The starting design is a 118-residue nanobody modelled against ADP-ribosylation/crystallin J1. All structures here are computed, and every verdict reflects a predicted interface rather than a measured affinity.

Target sequence: MKTVQLYRPVGIREYELILESDSTCFPPRLSWQPIFYPVLNQPYAEQIACEWNTLDEFSGYCGIVTQFALSESHYNTYVVQEVGGSIHNELWVPAEELTLFNEHIVGKIEVVKVFLGEKFIMPDSELLTPTLLKFR

Starting nanobody: QVQLVESGGGLVQAGGSLRLSCAASGSLSSGTLLGWYRQAPGKQRDFLAVINSDGVTMYADSVKGRFTISRDNAKNTAYLQMNSLKVEDTAVYYCAAINRFQPSVVYWGQGTQVTVSS

Folding the sequences together gives this model.
Amino acid sequence: MKTVQLYRPVGIREYELILESDSTCFPPRLSWQPIFYPVLNQPYAEQIACEWNTLDEFSGYCGIVTQFALSESHYNTYVVQEVGGSIHNELWVPAEELTLFNEHIVGKIEVVKVFLGEKFIMPDSELLTPTLLKFR
Amino acid sequence: QVQLVESGGGLVQAGGSLRLSCAASGSLSSGTLLGWYRQAPGKQRDFLAVINSDGVTMYADSVKGRFTISRDNAKNTAYLQMNSLKVEDTAVYYCAAINRFQPSVVYWGQGTQVTVSS
Repeated sequence: MKTVQLYRPVGIREYELILESDSTCFPPRLSWQPIFYPVLNQPYAEQIACEWNTLDEFSGYCGIVTQFALSESHYNTYVVQEVGGSIHNELWVPAEELTLFNEHIVGKIEVVKVFLGEKFIMPDSELLTPTLLKFR
Repeated sequence: QVQLVESGGGLVQAGGSLRLSCAASGSLSSGTLLGWYRQAPGKQRDFLAVINSDGVTMYADSVKGRFTISRDNAKNTAYLQMNSLKVEDTAVYYCAAINRFQPSVVYWGQGTQVTVSS
């Protein structure tokens, strides 16, 4: 099966939900968020994680770059959006389609990098701590 | 902080058109979408359309083909052109500024009433 490698920067709350799914699913969007935004380039995901998630209280002042494979057949149903410079390529997945999107993820959602913000406090969580310590 | 002011609501006959405006004050980051939502009495607030600073759009299926979102970056203003209006489109329409990089961050306007008469 042909796959496309994609990335998503997440905060601690989203990452905890990913782990609770045995690293197989991204969680539903907040009710006012109509779009799920996986990105095509690791440097782009790192920029978001480092510049935004580390300053965001909801993210726990922590940016976690995830990497996952999507089936190529499902990937081809989306138009790649270029939203800035040459690395700024992302998909706009409607929130109501996220369940179907998750079914086309091949394998596990993996962490490839973590950025810790100035206000970050290590959570007291057996679920989160191994990954956060490993990539510290 | 961001403040949003909607205008252009009112009473219109079924089959008619209205154009809503949403003027944003304050700084909008490149990660911010402007969007339109609506809430009918006794119902939850429903997503309608969003647009980014580059003009990329997404629509709810219920309004696709009838509603068009647009944006004037120089005026920091989003517009919703509503055509072929139906009685079921009667609602309070809200503008929102949504940060896609900080998903918990959202700013709402005060809302503008749209009433579609048969």

Numbering is sequential along each chain and follows no antibody scheme. The binder's CDR2 lies across target P34 and W92, while framework residues meet target W32 and P34. CDR3 reaches the target's helical residues I48, W52 and F58, and its R100 forms a salt bridge with target E90. Each variant alters the baseline, the best design so far, and all changes are to the binder.

## Variant 1: Q102→M + P103→A

In CDR3, Q102 rests against target W52 and D56, and the P103 backbone hydrogen-bonds to target W32 and Q33. The predicted effect of replacing both is much weaker binding. No reliable complex emerges, so contacts cannot explain the loss, and the pair is discarded.

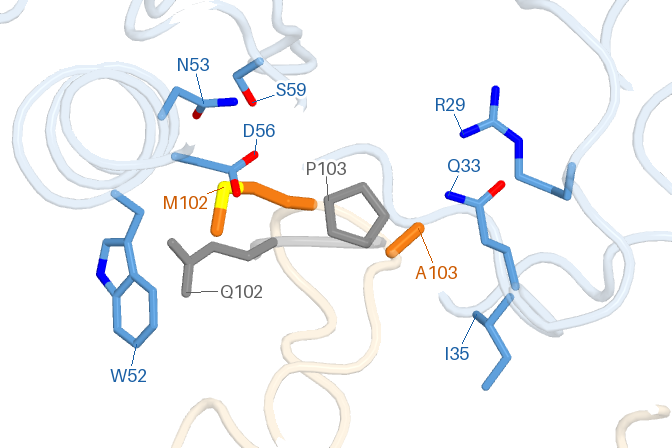
Q102→M + P103→A near target Q33, W52 and D56, with old side chains gray, new ones orange and target residues blue. Dashes in these pictures mark polar contacts in a single prediction; the text counts only contacts that most of the models share.

## Variant 2: M58→F + N99→L

M58 in CDR2 lies against target P34, I35, W92 and P94, whereas N99 in CDR3 only grazes target Q33 and W52. This variant is predicted to bind far more loosely and is dropped. Its placement is uncertain; a rigid ring may fit poorly where flexible methionine sat, but leucine could equally be responsible.

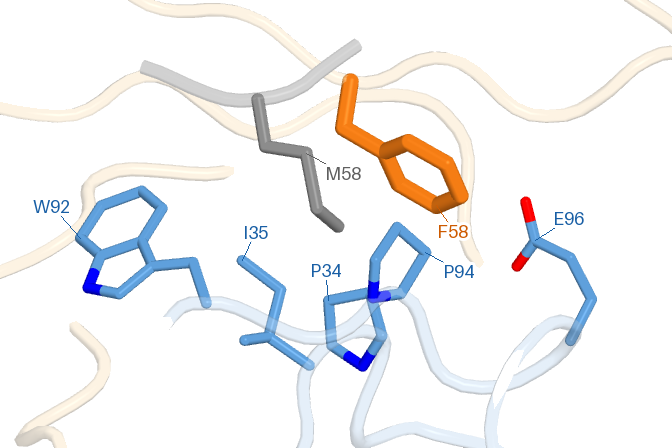
M58→F among target P34, I35, W92 and P94.

## Variant 3: T57→V + V105→T

T57 in CDR2 brushes target W92, and V105 in CDR3 brushes target W32. Once both changes are introduced, the modelled interaction weakens, and the baseline stands. V57 remains marginal and T105 has no stable contact, differences too small to explain the result.

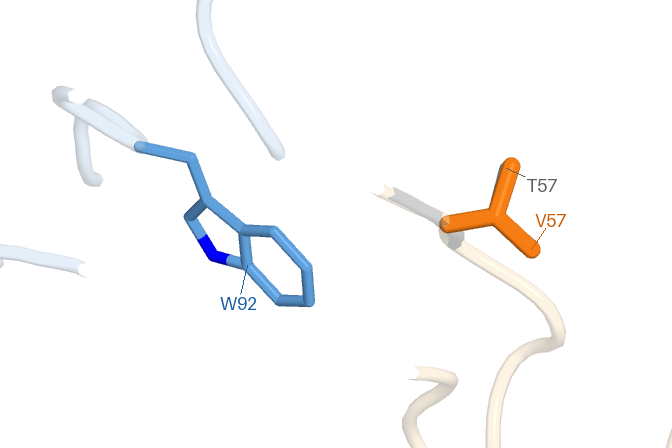
T57→V beside target W92.

## Variant 4: S29→E + D54→S

S29 in CDR1 skims target W52, while D54 in CDR2 skims target E82, V83 and G84. The pair is computed to be strongly affinity-reducing and is not kept. E29 still hardly reaches W52, and S54 loses touch with its target loop. Such faint contacts leave the size of the loss unexplained.

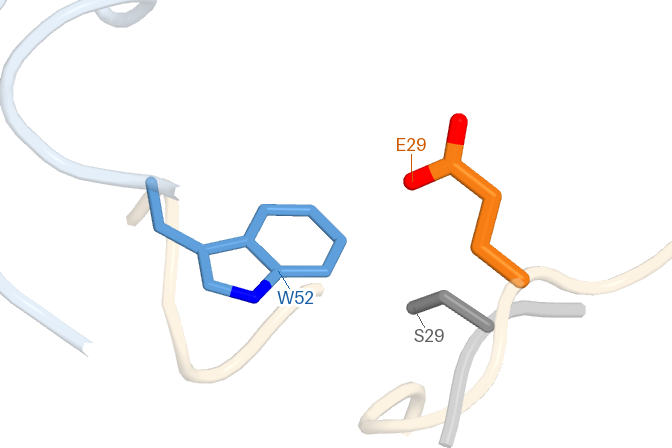
S29→E beside target W52.

## Variant 5: N99→H + R100→K

N99 sits at the edge of target Q33 and W52, and R100 leans on target Y37 while pairing with E90. The predicted consequence for complex formation is a gain, and both changes enter the baseline.

H99 makes a backbone hydrogen bond to target Q33 and packs against W52. K100 preserves arginine's contacts, and binder I98 now meets target P34. Histidine's ring plausibly offers tryptophan more surface than asparagine does, although this variant cannot separate the two changes.

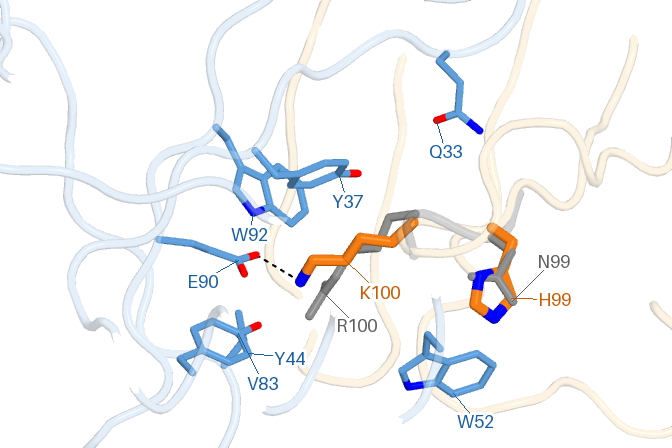
N99→H + R100→K with target Q33, Y37, W52 and E90.

## Variant 6: S30→T + L33→F

Within CDR1, S30 lightly touches target W52 and L33 sits against target W92. Binding is expected to become much weaker, so neither change is retained. T30 has no lasting contact, and F33 meets target Y37 instead of W92. Binder I98 leaves target P34, and binder P103 loses its hydrogen bond to target Q33, suggesting that the larger ring may displace CDR3.

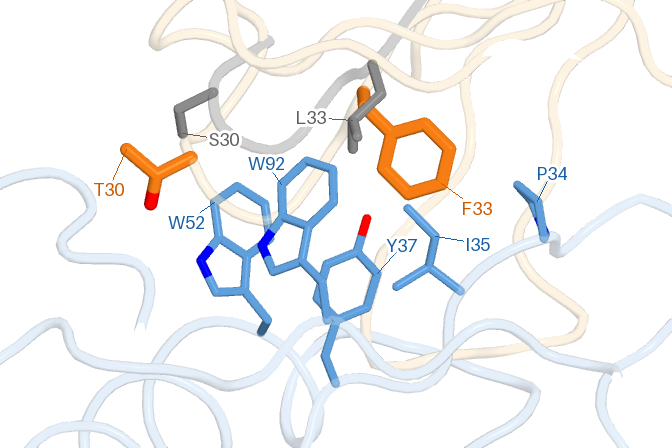
S30→T + L33→F near target P34, Y37, W52 and W92.

## Variant 7: V56→I + P103→A

V56 in CDR2 contacts target Q81 and W92, while P103 bonds through its backbone to target W32 and Q33. This variant is predicted to bind more tightly and becomes the baseline.

Both positions keep their partners, and binder D61 now lies near target E96, a potentially repulsive pairing. Isoleucine's extra carbon may improve packing, and the backbone bonds evidently do not require proline. Alanine, also present in variant 1, is thus acceptable in this setting.

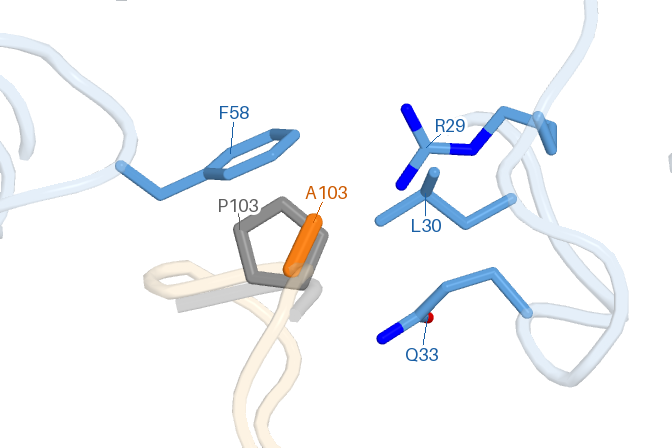
P103→A near target L30, Q33 and F58.

## Variant 8: I56→S + S104→T

I56 covers target Q81 and W92, and S104 in CDR3 touches target F58. With both replaced, the computed interaction weakens sharply, and the baseline is unchanged. No dependable binding geometry results. Removing hydrophobic bulk from beside target W92 is a plausible cause, though threonine may contribute.

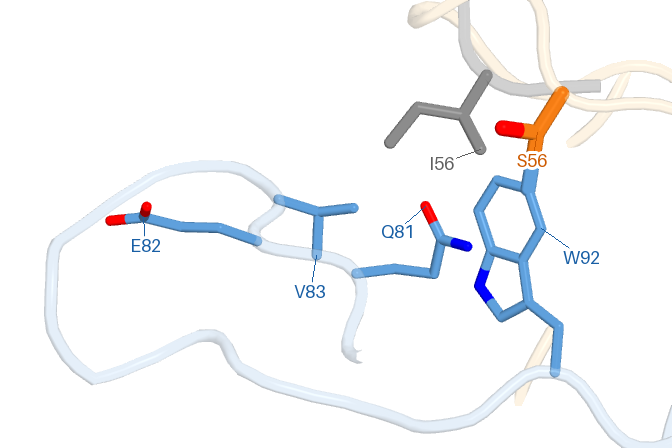
I56→S beside target Q81, V83 and W92.

## Variant 9: D54→S + I56→T + K100→R + S104→R

D54 grazes target V83 and G84, I56 meets target Q81 and W92, K100 engages target Y37 and E90, and S104 touches target F58. The prediction classes this set as strongly affinity-reducing, and it is rejected. The complex is too uncertain to interpret, although a polar residue at position 56 again accompanies a loss.

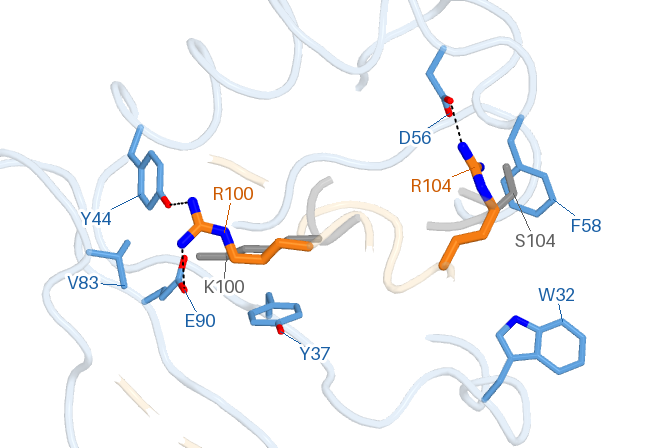
K100→R + S104→R with target Y37, D56, F58 and E90.

## Variant 10: D54→G + K100→R

D54 lies at the margin of target V83 and G84, and K100 contacts target Y37 and E90. For complex formation, the modelled result is a large loss, so both residues stay.

R100 keeps lysine's contacts and adds a hydrogen bond to target Y44, while binder D61 moves away from target E96. However, G54 has no steady partner and binder I98 leaves target P34. Glycine may loosen CDR2, or arginine may shift CDR3; an added hydrogen bond does not guarantee improvement.

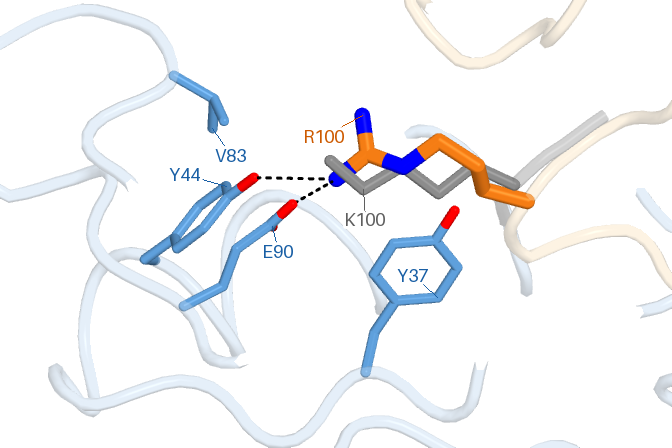
K100→R among target Y37, Y44, V83 and E90.

## Variant 11: N52→A + D54→V + Q102→M + V105→L

N52 in CDR2 rests on target W92, while D54 and V105 scarcely reach the target. Q102 contacts target W52 and D56 and hydrogen-bonds to the W52 backbone. The expected effect is stronger binding, and all four changes are carried forward.

A52 retains target W92, V54 packs against target V83, and M102 gives up the hydrogen bond but adds target L55. L105 makes no consistent contact. Elsewhere, binder F101 gains target P9 and Y37, and binder I98 shifts from target P34 to W32. Binder H99 and A103 lose their backbone bonds to target Q33 and W32, respectively. Broader hydrophobic packing probably outweighs the lost bonds, but no single change can be credited.

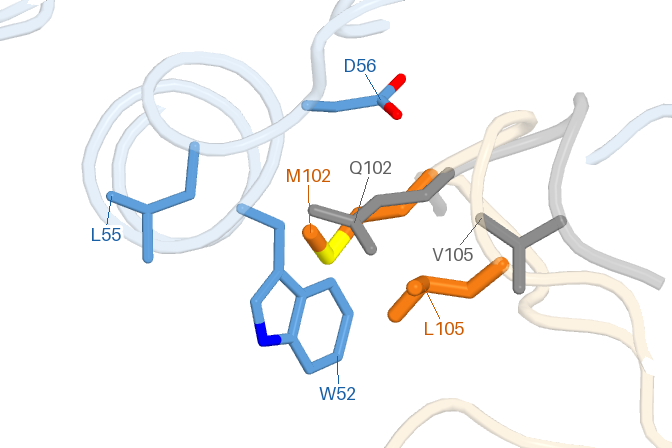
Q102→M + V105→L with target W52, L55 and D56.

## Variant 12: S30→R + V50→D + V54→P + F101→R

S30 brushes target W52, V50 and V54 in CDR2 contact target P34 and V83 respectively, and F101 nestles among target P9, Y37, I48 and W52. This variant is predicted to bind far more loosely and is abandoned. It cannot be placed reliably. Burying charges at positions 50 and 101 could be costly, and proline may also distort CDR2.

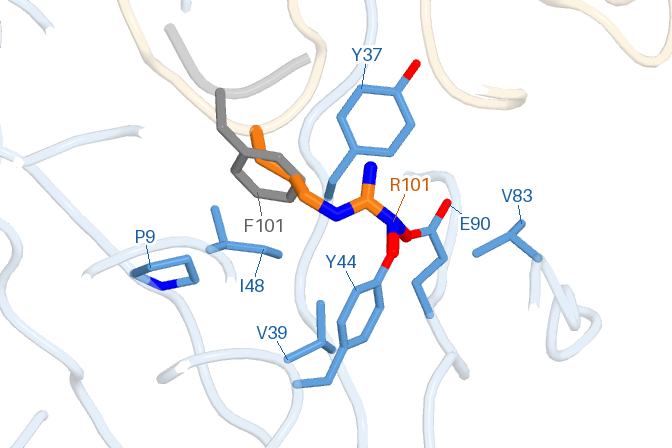
F101→R among target P9, Y37, V39, Y44 and I48.

## Variant 13: V50→Y + M58→R + A103→V + V106→T

V50 touches target P34, M58 spans target I35, W92 and P94, and V106 in CDR3 meets target W32. A103 now contacts target F58 and bonds through its backbone to target D56. Once these changes are made, the predicted interaction weakens greatly, and none is kept.

Y50 spreads onto target I35 and W92, while R58 only skims I35 and P94. V103 adds target L30 but loses its hydrogen bond, and T106 stays on target W32. Binder L33 and V54 lose target W92 and V83, suggesting that added bulk or charge unsettles this face.

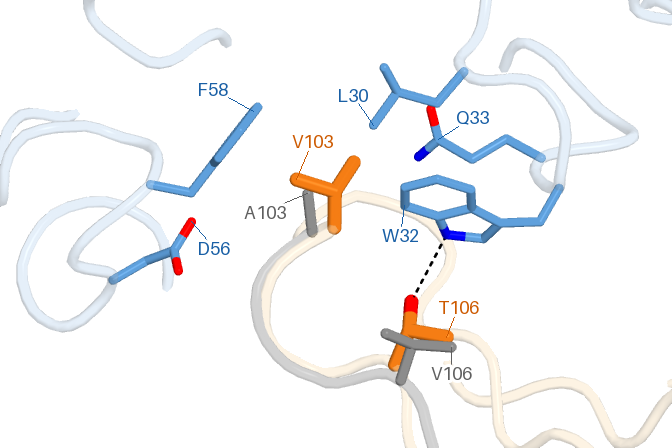
A103→V + V106→T near target L30, W32, D56 and F58.

## Variant 14: G31→I + F101→L

G31 in CDR1 barely reaches target W52, and F101 fills the space between target P9, Y37, I48 and W52. The pair is modelled as strongly affinity-reducing and is set aside.

I31 packs against target W52, but L101 retains only I48 and W52. Binder S104 gains target F58, yet it and A103 lose their backbone bonds to target D56, and binder M102 leaves target L55. Leucine may underfill the site, or isoleucine may crowd CDR3.

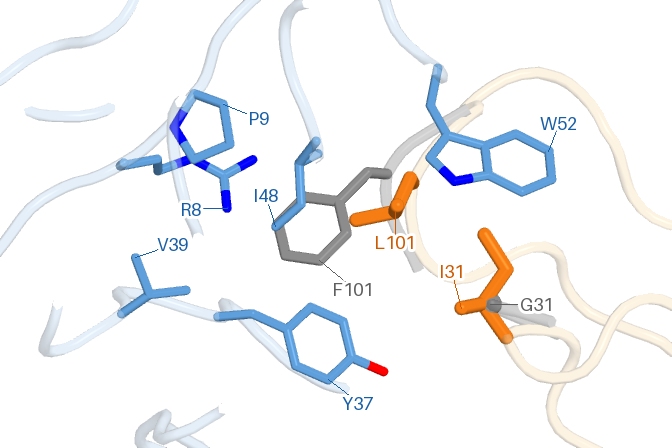
G31→I + F101→L with target P9, Y37, I48 and W52.

## Variant 15: G31→L + K100→I

G31 borders target W52, while K100 lies on target Y37 and pairs with E90. The computed consequence for complex formation is a large loss, leaving the baseline intact.

I100 keeps target Y37 but cannot form the salt bridge. Binder L31 and S29 settle on target W52, while binder F101 moves from target Y37 and W52 to V39 and Y44. Either the missing charge or crowding from position 31 could account for this.

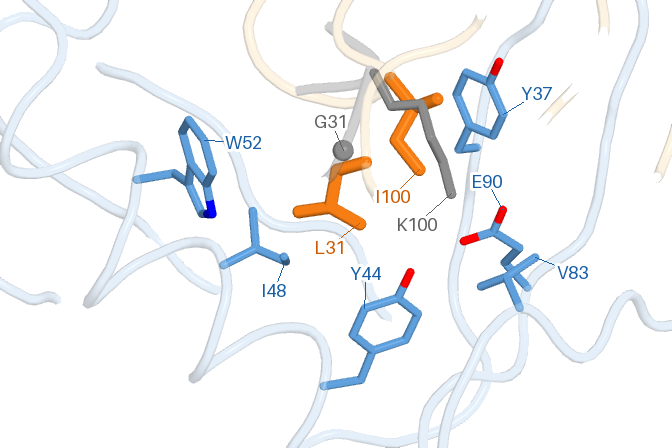
G31→L + K100→I near target Y37, W52 and E90.

## The resulting design

The best design is variant 11, whose interface is confidently modelled and whose predicted binding is far better than the start's. It carries N52→A + D54→V + V56→I + N99→H + R100→K + Q102→M + P103→A + V105→L.

Final nanobody: QVQLVESGGGLVQAGGSLRLSCAASGSLSSGTLLGWYRQAPGKQRDFLAVIASVGITMYADSVKGRFTISRDNAKNTAYLQMNSLKVEDTAVYYCAAIHKFMASLVYWGQGTQVTVSS

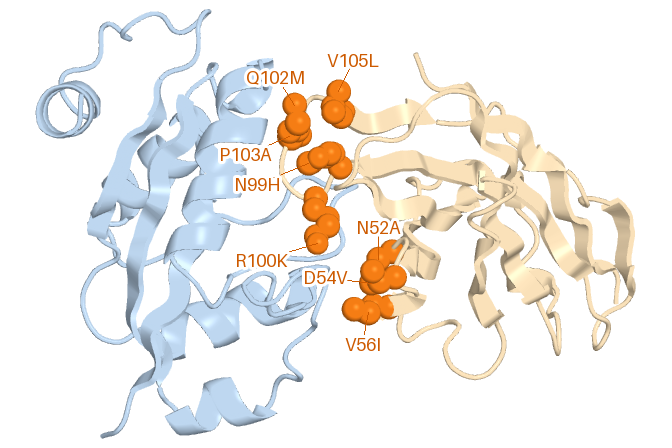
The final complex, with the target pale blue, the binder pale orange and side chains that differ from the start as orange spheres.

The predictions favor a CDR2 of modest hydrophobic side chains: V50 on target P34, V54 on target V83, and A52, I56 and M58 around target W92, joined by L33 from CDR1. In CDR3 they favor H99, aromatic F101 and flexible M102 around target W52, with a positive residue at 100, preferably lysine, facing target E90. Small A103 and S104 hydrogen-bond to target D56, while binder Y37, I98, V106 and W108 surround target W32.

Because changes always came in groups, the cautions are inferences. The predictions disfavor charges at binder positions 50, 58 and 101, polar residues at 56, added bulk at 31 and 33, and loss of the salt bridge at 100.